# What a NADAR domain-containing protein asks of a minibinder, one substitution at a time

The target is a NADAR domain-containing protein from an unclassified member of the Caudoviricetes.

Target sequence: MEMLALNLRLDKSVVYGFRGRYGFLSNMARLDNPIVLKDPDGNDVKFPTVEHFFQAVKSEDWDDRKYVAAIKTPGEAKKWVYANVATRDDWDDIQIGVMYHGLKWKFSENNPTILEKAKKLKGMTLLEANMWGDHYWGVNHLTGDGENVLGRLIMKRLREIL

Starting binder, 81 residues: MDKEFLKYTIKKFEEALKNIDKFEDYMDKVYDNAVKVSIQAGNKEFIEIFKDKFKPGEMDEEEFRDYLKDAIKALKKILAQ

Predicted structure:
């Protein structure tokens, strides 16, 4: 397992972690154009990162969503939602679809800076290797173990548009 | 909820139901639209049907037909309000 992670880090066809020059792959990356939802009155609610959007949709309450959209950083948005939102009962059923909705917007002509960088990653394996223990969306940074659902969704999106 | 979006969604689900013999081809589109409805929130009956009956990638034709019938009925109730 540790040998597999070392081999992945050395493999030039593998992006191992979404940071540095690969930071644009992170859900924390600021979008060129925000994700937009319309509230029940038809007003736009704008989310500056995929992370803001993903965390906000954990609540069905549009006041929560508007508050999250206005939080300065995606990390603060995540922390606020963890502390203040009872996650909706259907989250396990929809969370992959919610993430992919945001990723379709992120990796599109609406985000030309991000899209241009993403074109250079055609055919590469994208692993969200992280040190904070999210082995569902990503993989363990030390072992390479995990479901890598975020990486798999990004690769799926890139296959659709490249 | 946006009535034009509801009409579009119902139309897409009805199209999938008419082409149930090709249900695997419609699965992703139906899931995407069902998620968009769920994201809008306030659609408790529709959300419950999704939770109970829609398991993408783990359904056969008969299960998908059953889901579509219930989901369309719920969407039409919302539209009629």
């Amino acid at each position: 397992m540790e040998m597999l992670a070392l081999n992945l880090r050395l493999d030039k066809s593998v992006v191992y972690g979404f940071r540095g020059r690969y930071g644009f792959l992170s859900n924390m990356a600021r979008l060129d154009n925000p994700i937009v939802l319309k509230d029940p009155d038809g007003n736009d609610v704008k989310f500056p990162t995929v992370e803001h959007f993903f965390q906000a949709v954990k609540s069905e309450d549009w006041d929560d969503r508007k508050y999250v959209a206005a939080i300065k950083t995606p990390g603060e948005a995540k922390k606020w939602v963890y502390a203040n939102v009872a996650t909706r009962d259907d989250w396990d059923d929809i969370q992959i679809g919610v993430m992919y909705h945001g990723l379709k917007w992120k990796f599109s002509e609406n985000n030309p800076t991000i899209l241009e960088k993403a074109k250079k990653l055609k055919g590469m394996t994208l692993l969200e290797a992280n040190m904070w223990g999210d082995h569902y969306w990503g993989v363990n940074h030390l072992t390479g173990d995990g479901e890598n659902v975020l990486g798999r969704l990004i690769m799926k999106r890139l296959r659709e548009i490249l | 909820m946006d009535k034009e979006f509801l009409k579009y969604t119902i139309k897409k689900f009805e199209e999938a139901l008419k082409n149930i013999d090709k249900f695997e081809d419609y699965m992703d589109k139906v899931y995407d639209n069902a998620v968009k409805v769920s994201i809008q929130a306030g659609n408790k009956e529709f959300i419950e049907i999704f939770k109970d009956k829609f398991k993408p990638g783990e359904m056969d034709e008969e299960e998908f037909r059953d889901y579509l019938k219930d989901a369309i009925k719920a969407l039409k109730k919302i539209l009629a309000q």

Every structure here is a computer model, and every effect on binding was predicted by scoring those modelled interfaces, not measured at the bench.

## The end of helix 2 and the loop after it

The first variant carried p.Gly42Lys. Gly42 sits in the binder's loop just after helix 2, and in the starting design it made only slight contact with the target's Glu60. What p.Gly42Lys does to binding, relative to the starting design, is reduce it, and by a large margin, according to the prediction. The model did not settle on a trustworthy placement for this variant, so there are no new contacts to read. A lysine near a glutamate looks sensible on charge alone, and nothing in the contacts explains the failure. The starting design stayed as the working design.

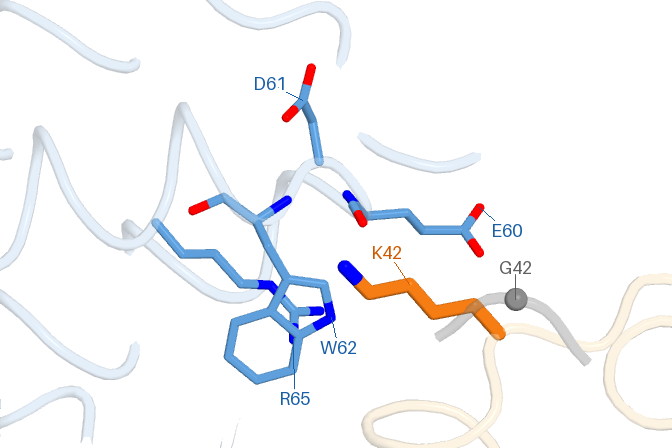
Close-up of p.Gly42Lys laid onto the earlier design's pose, with the old side chain in gray, the new one in orange and the target's Glu60, Asp61, Trp62 and Arg65 in blue. These views use one predicted model apiece and draw its polar contacts as dashes; the discussion ignores those that don't recur across predictions.

The next variant was p.Ser38Leu + p.Gly42Lys. Ser38 lies near the end of helix 2, where its backbone hydrogen-bonded to the target's Arg88 and its small side chain sat against the target's Ile94. Gly42 was again the residue beside Glu60. With both substitutions installed, the binder was predicted to prove a superior one, and the pair was carried forward into the working design. Leu38 kept both of Ser38's contacts. Lys42 now formed salt bridges with the target's Glu60 and Asp89 and lay against Asp90. The whole pose also shifted, which let the binder's Asp28 pair with the target's Lys104. Since Lys42 alone had done badly, Leu38 made the difference in its company, probably because it offers Ile94 a larger nonpolar surface than serine does. Leu38 without Lys42 was not modelled.

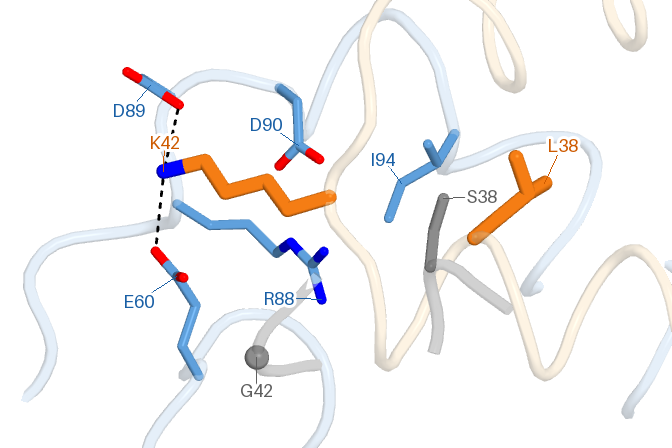
Close-up of p.Ser38Leu + p.Gly42Lys with the target's Glu60, Arg88, Asp89, Asp90 and Ile94.

## The loop at 56 and the leucine at 38

Next came p.Pro56Tyr. Pro56 is in the binder's loop after helix 3. Its ring rested on the target's Tyr100, and its backbone hydrogen-bonded to the target's Lys156. With p.Pro56Tyr introduced, the predicted affinity of the binder for the target fell, so the working design kept its proline. Tyr56 held on to the backbone bond but swapped Tyr100 for the target's Ile96. Elsewhere, the binder's Tyr31 lost its contact with Lys104, and its Ile47 lost Ile94. The likely reason is size: tyrosine is much bulkier than proline, and making room for it seems to have cost contacts nearby.

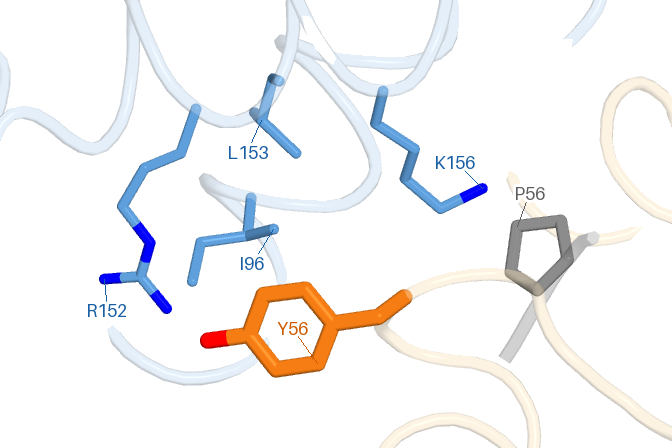
Close-up of p.Pro56Tyr, with the old binder laid onto the new pose, and the target's Ile96, Arg152, Leu153 and Lys156.

p.Leu38Ala went back to the end of helix 2, where Leu38 covered the target's Ile94 while its backbone bonded to Arg88. According to the prediction, p.Leu38Ala makes the binder much worse at holding the target, and the working design was unchanged. No dependable pose came out of the model, so the new contacts are unknown. Alanine has far less nonpolar surface to set against Ile94, which probably accounts for at least part of the loss.

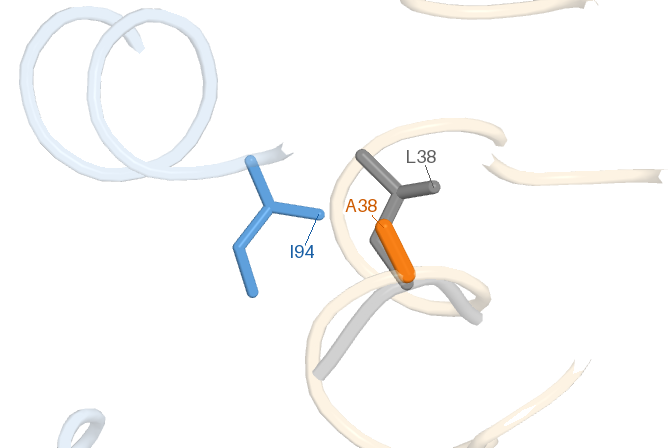
Close-up of p.Leu38Ala with the target's Ile94.

At the loop again, p.Pro56Asp replaced the proline that touched Tyr100 and bonded to Lys156 through its backbone. What p.Pro56Asp does to binding, relative to the working design, is reduce it greatly, by the same kind of prediction. Proline stayed. The modelled complex was too uncertain to show what Asp56 touched. An acid might have been expected to suit the nearby Lys156, but it also puts a charge where a nonpolar ring had lain on Tyr100, and that is the likelier source of trouble.

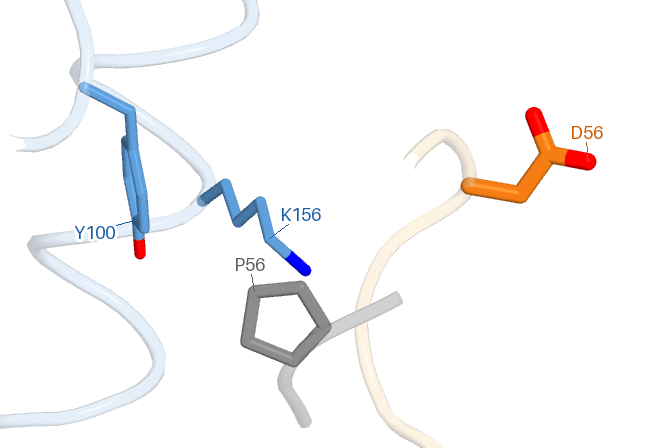
Close-up of p.Pro56Asp laid onto the earlier design's pose, with the target's Tyr100 and Lys156.

## The aromatic residues, and position 38 again

p.Tyr31Trp + p.Phe50Ala changed two aromatic residues at once. Tyr31, in helix 2, lay against the target's Tyr100 and Lys104, and Phe50, in helix 3, sat on the target's Gly97. With this pair installed, the binder was predicted to prove a far inferior one, and neither substitution was kept. The model gave no reliable placement for either new side chain. Cutting phenylalanine down to alanine removes a whole ring from the interface, which may well matter, but the larger tryptophan could be at fault too. The two were never separated, so the blame can't be assigned.

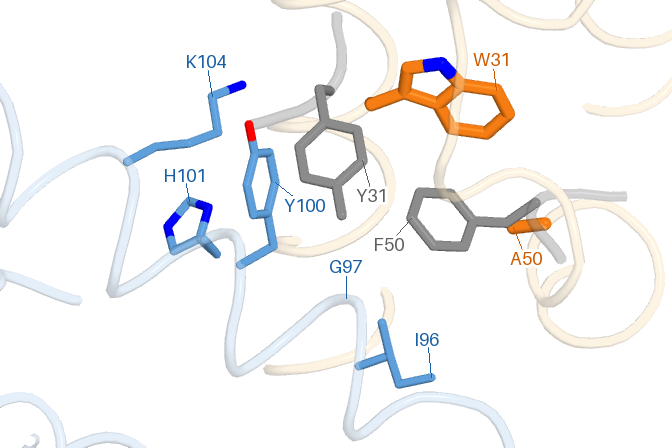
Close-up of p.Tyr31Trp + p.Phe50Ala with the target's Ile96, Gly97, Tyr100, His101 and Lys104.

p.Leu38Ile was a much gentler swap at the residue facing Ile94, since leucine and isoleucine have the same number of atoms. With p.Leu38Ile introduced, the predicted affinity for the target fell, though not as drastically as with alanine. Leu38 remained. Ile38 kept both the contact with Ile94 and the backbone bond to Arg88, and the binder's Asp28 even gained a salt bridge with the target's Arg157. However, the binder's Ile47 lost its contacts with the target's Asp90 and Asp93. Isoleucine branches closer to the backbone, and that difference in shape may have disturbed the neighbouring packing.

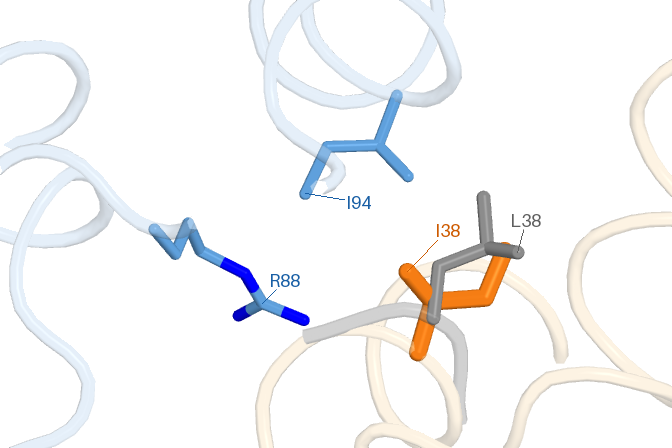
Close-up of p.Leu38Ile with the target's Arg88 and Ile94.

p.Leu38Ala + p.Lys42Gly paired the small side chain at 38 with the original glycine at 42. This gave up Leu38's hold on Ile94 together with Lys42's salt bridges to Glu60 and Asp89. According to the prediction, the pair makes the binder much worse at holding the target, so both Leu38 and Lys42 stayed. Once more the model could not place the binder with confidence. Alanine at 38 had already failed with Lys42 present, so restoring the glycine evidently did not rescue it. How much the loss of Lys42 added is not something this variant can show.

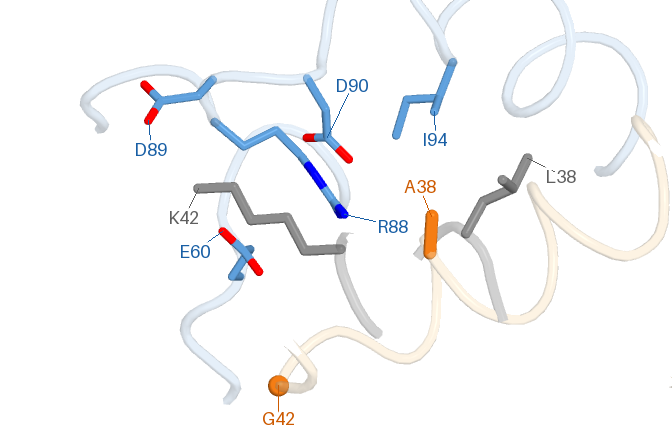
Close-up of p.Leu38Ala + p.Lys42Gly with the target's Glu60, Arg88, Asp89, Asp90 and Ile94.

## The polar positions of helix 2

p.Asp28Leu removed an acid from helix 2, one that formed a salt bridge with the target's Lys104. What p.Asp28Leu does to binding, relative to the working design, is predicted to be a severe reduction. The aspartate was retained. No firm pose was available for Leu28, but the probable reason is simple: leucine has no charge to offer a lysine.

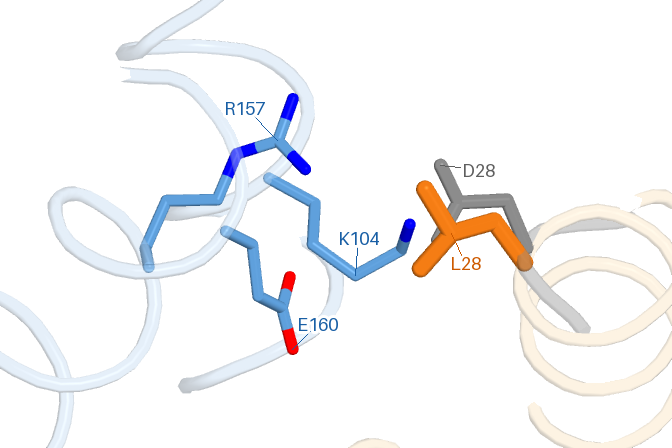
Close-up of p.Asp28Leu laid onto the earlier design's pose, with the target's Lys104, Arg157 and Glu160.

p.Gln40Asn shortened a side chain near the end of helix 2. Gln40 had no lasting contact with the target in the working design. With p.Gln40Asn installed, the binder was predicted to prove a superior one, and Asn40 joined the working design. The new side chain hydrogen-bonded to the target's Arg65. Asparagine carries the same amide as glutamine on a shorter arm, and that length probably suits Arg65 better here.

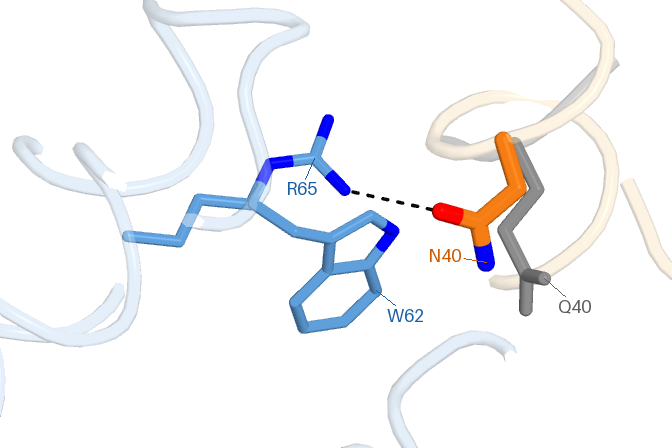
Close-up of p.Gln40Asn with the target's Trp62 and Arg65.

p.Tyr31His followed, at the helix 2 position where Tyr31 rested on Tyr100 and Lys104. With p.Tyr31His introduced, the predicted affinity of the binder for the target rose, and His31 was carried forward. It kept both of the tyrosine's contacts, added the target's Gly97, and hydrogen-bonded to Lys104. Nearby, Asp28 exchanged its salt bridge with Lys104 for one with Arg157, while its backbone bonded to Lys104. Histidine is still aromatic but smaller than tyrosine, with a polar ring, which may be why it could both cover this patch and bond to it.

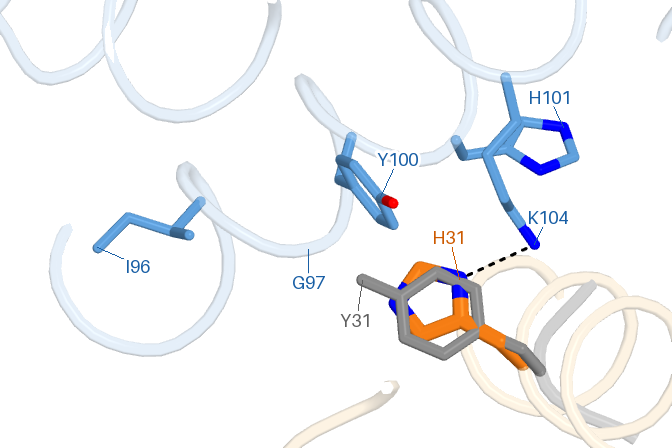
Close-up of p.Tyr31His with the target's Ile96, Gly97, Tyr100, His101 and Lys104.

## Position 36, the 56–58 loop and Asp28

p.Lys36Tyr + p.Pro56Tyr changed two separate spots. Lys36, in helix 2, lay along the target's Leu37, and Pro56 still sat on Tyr100 with its backbone bonded to Lys156. According to the prediction, the pair makes the binder worse at holding the target, and neither tyrosine was kept. Tyr36 stayed on Leu37 and added a side-chain hydrogen bond to the backbone of the target's Lys38. Tyr56 kept its backbone bond and touched Ile96 and Leu153, but again left Tyr100. The binder's Glu58 also ended up near the target's Glu160, where like charges repel. Tyr56 had already lowered the prediction in an earlier background, so it may be part of the cause, but this pair can't settle the shares.

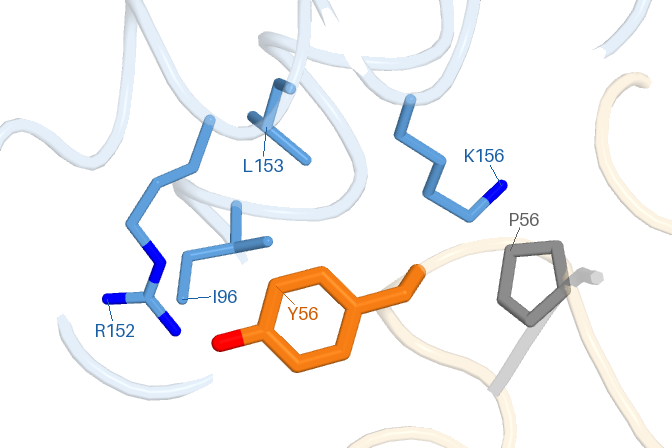
Close-up of p.Lys36Tyr + p.Pro56Tyr at position 56, with the old binder laid onto the new pose, and the target's Ile96, Arg152, Leu153 and Lys156.

p.Glu58Asp kept the charge but shortened the side chain at a loop residue that formed a salt bridge with the target's Lys156. What p.Glu58Asp does to binding, relative to the working design, is reduce it, again as a prediction. Glu58 stayed. Asp58 had little more than a glancing contact with Lys156, and Lys36 lost its contact with Leu37. The shorter acid probably could not reach its partner well.

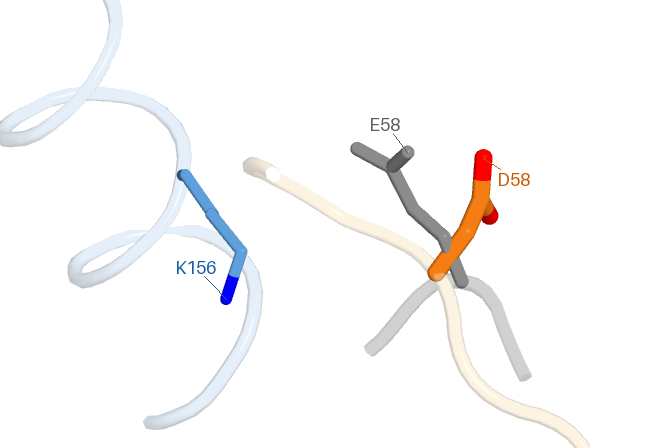
Close-up of p.Glu58Asp with the target's Lys156.

p.Lys36Tyr then appeared alone, replacing the lysine that lay along Leu37. With it installed, the binder was predicted to prove an inferior one, so Lys36 stayed. Tyr36 kept Leu37 and again bonded to the backbone of Lys38. On contacts alone this looks like a gain, and they don't explain the drop.

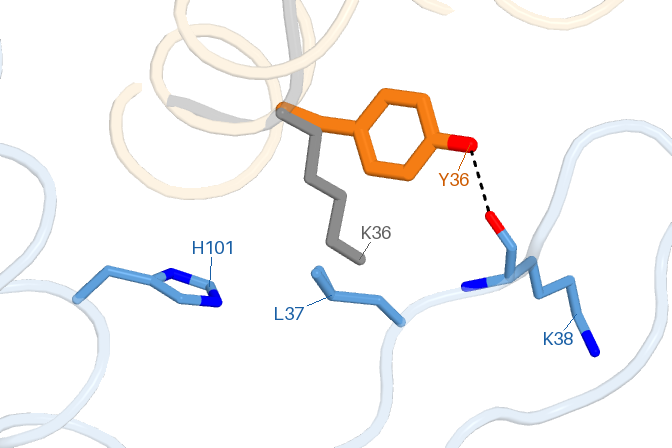
Close-up of p.Lys36Tyr with the target's Leu37, Lys38 and His101.

p.Asp28Trp put a large aromatic residue in place of Asp28, which formed a salt bridge with Arg157 and a backbone bond to Lys104, despite sitting near the like-charged Glu160. With p.Asp28Trp introduced, the predicted affinity for the target fell sharply, and the aspartate was kept. Trp28 held the backbone bond and lay against Tyr100 and Glu160, but the salt bridge was gone, and His31 lost its contacts with Lys104. As with leucine, the missing negative charge is the likeliest reason.

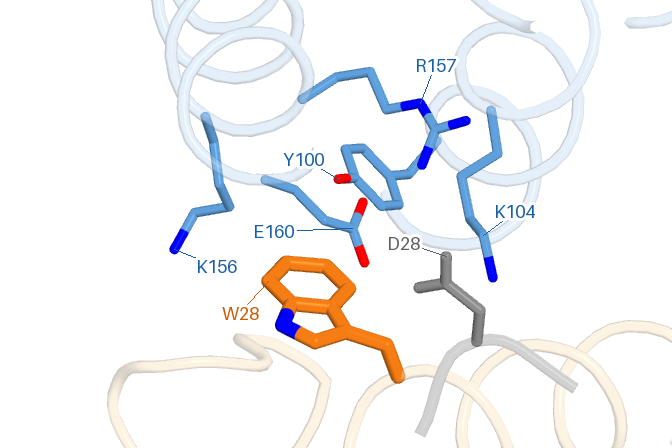
Close-up of p.Asp28Trp with the target's Tyr100, Lys104, Lys156, Arg157 and Glu160.

## What this target wants from a binder

The best design overall was therefore the one carrying p.Tyr31His + p.Ser38Leu + p.Gln40Asn + p.Gly42Lys, predicted to bind far better than the starting design.

Best design: MDKEFLKYTIKKFEEALKNIDKFEDYMDKVHDNAVKVLINAKNKEFIEIFKDKFKPGEMDEEEFRDYLKDAIKALKKILAQ

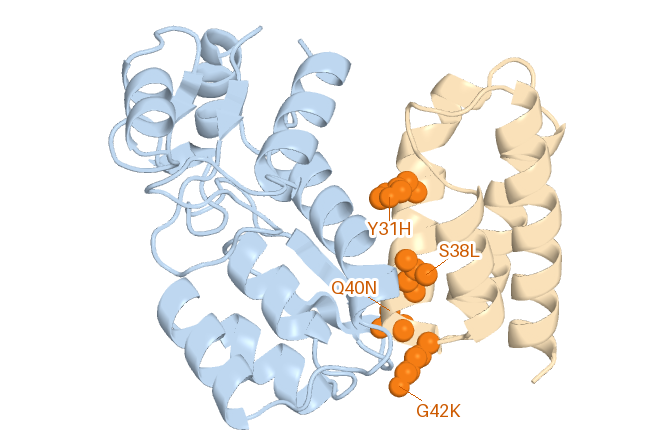
The whole final complex, with the target in pale blue, the binder in pale orange and the side chains that differ from the start as orange spheres.

The predictions favor a helix 2 that is nonpolar in some places and carefully charged in others. Position 38 wants leucine against Ile94: isoleucine was worse and alanine much worse. Val35 and Ile39 also cover nonpolar parts of the target, including Val98, though neither was varied.

Position 28 wants an acid near Lys104 and Arg157, since both uncharged replacements cost a great deal. At 31, histidine was favored over tyrosine; tryptophan was seen only alongside the loss of Phe50, so the verdict on both of those changes stays open. Asparagine at 40 suits Arg65 better than glutamine, and lysine at 36 was favored over tyrosine for reasons the contacts don't reveal.

In the loops, Lys42 can pair with Glu60 and Asp89, but it was favored only in company with Leu38. Position 56 is best left as a compact proline on Tyr100, avoiding both bulk and negative charge. Position 58 wants an acid with glutamate's reach to Lys156.

The broader lesson is to match charge and length together, and not to count contacts as proof: Tyr36 gained a hydrogen bond and was still predicted to bind less well.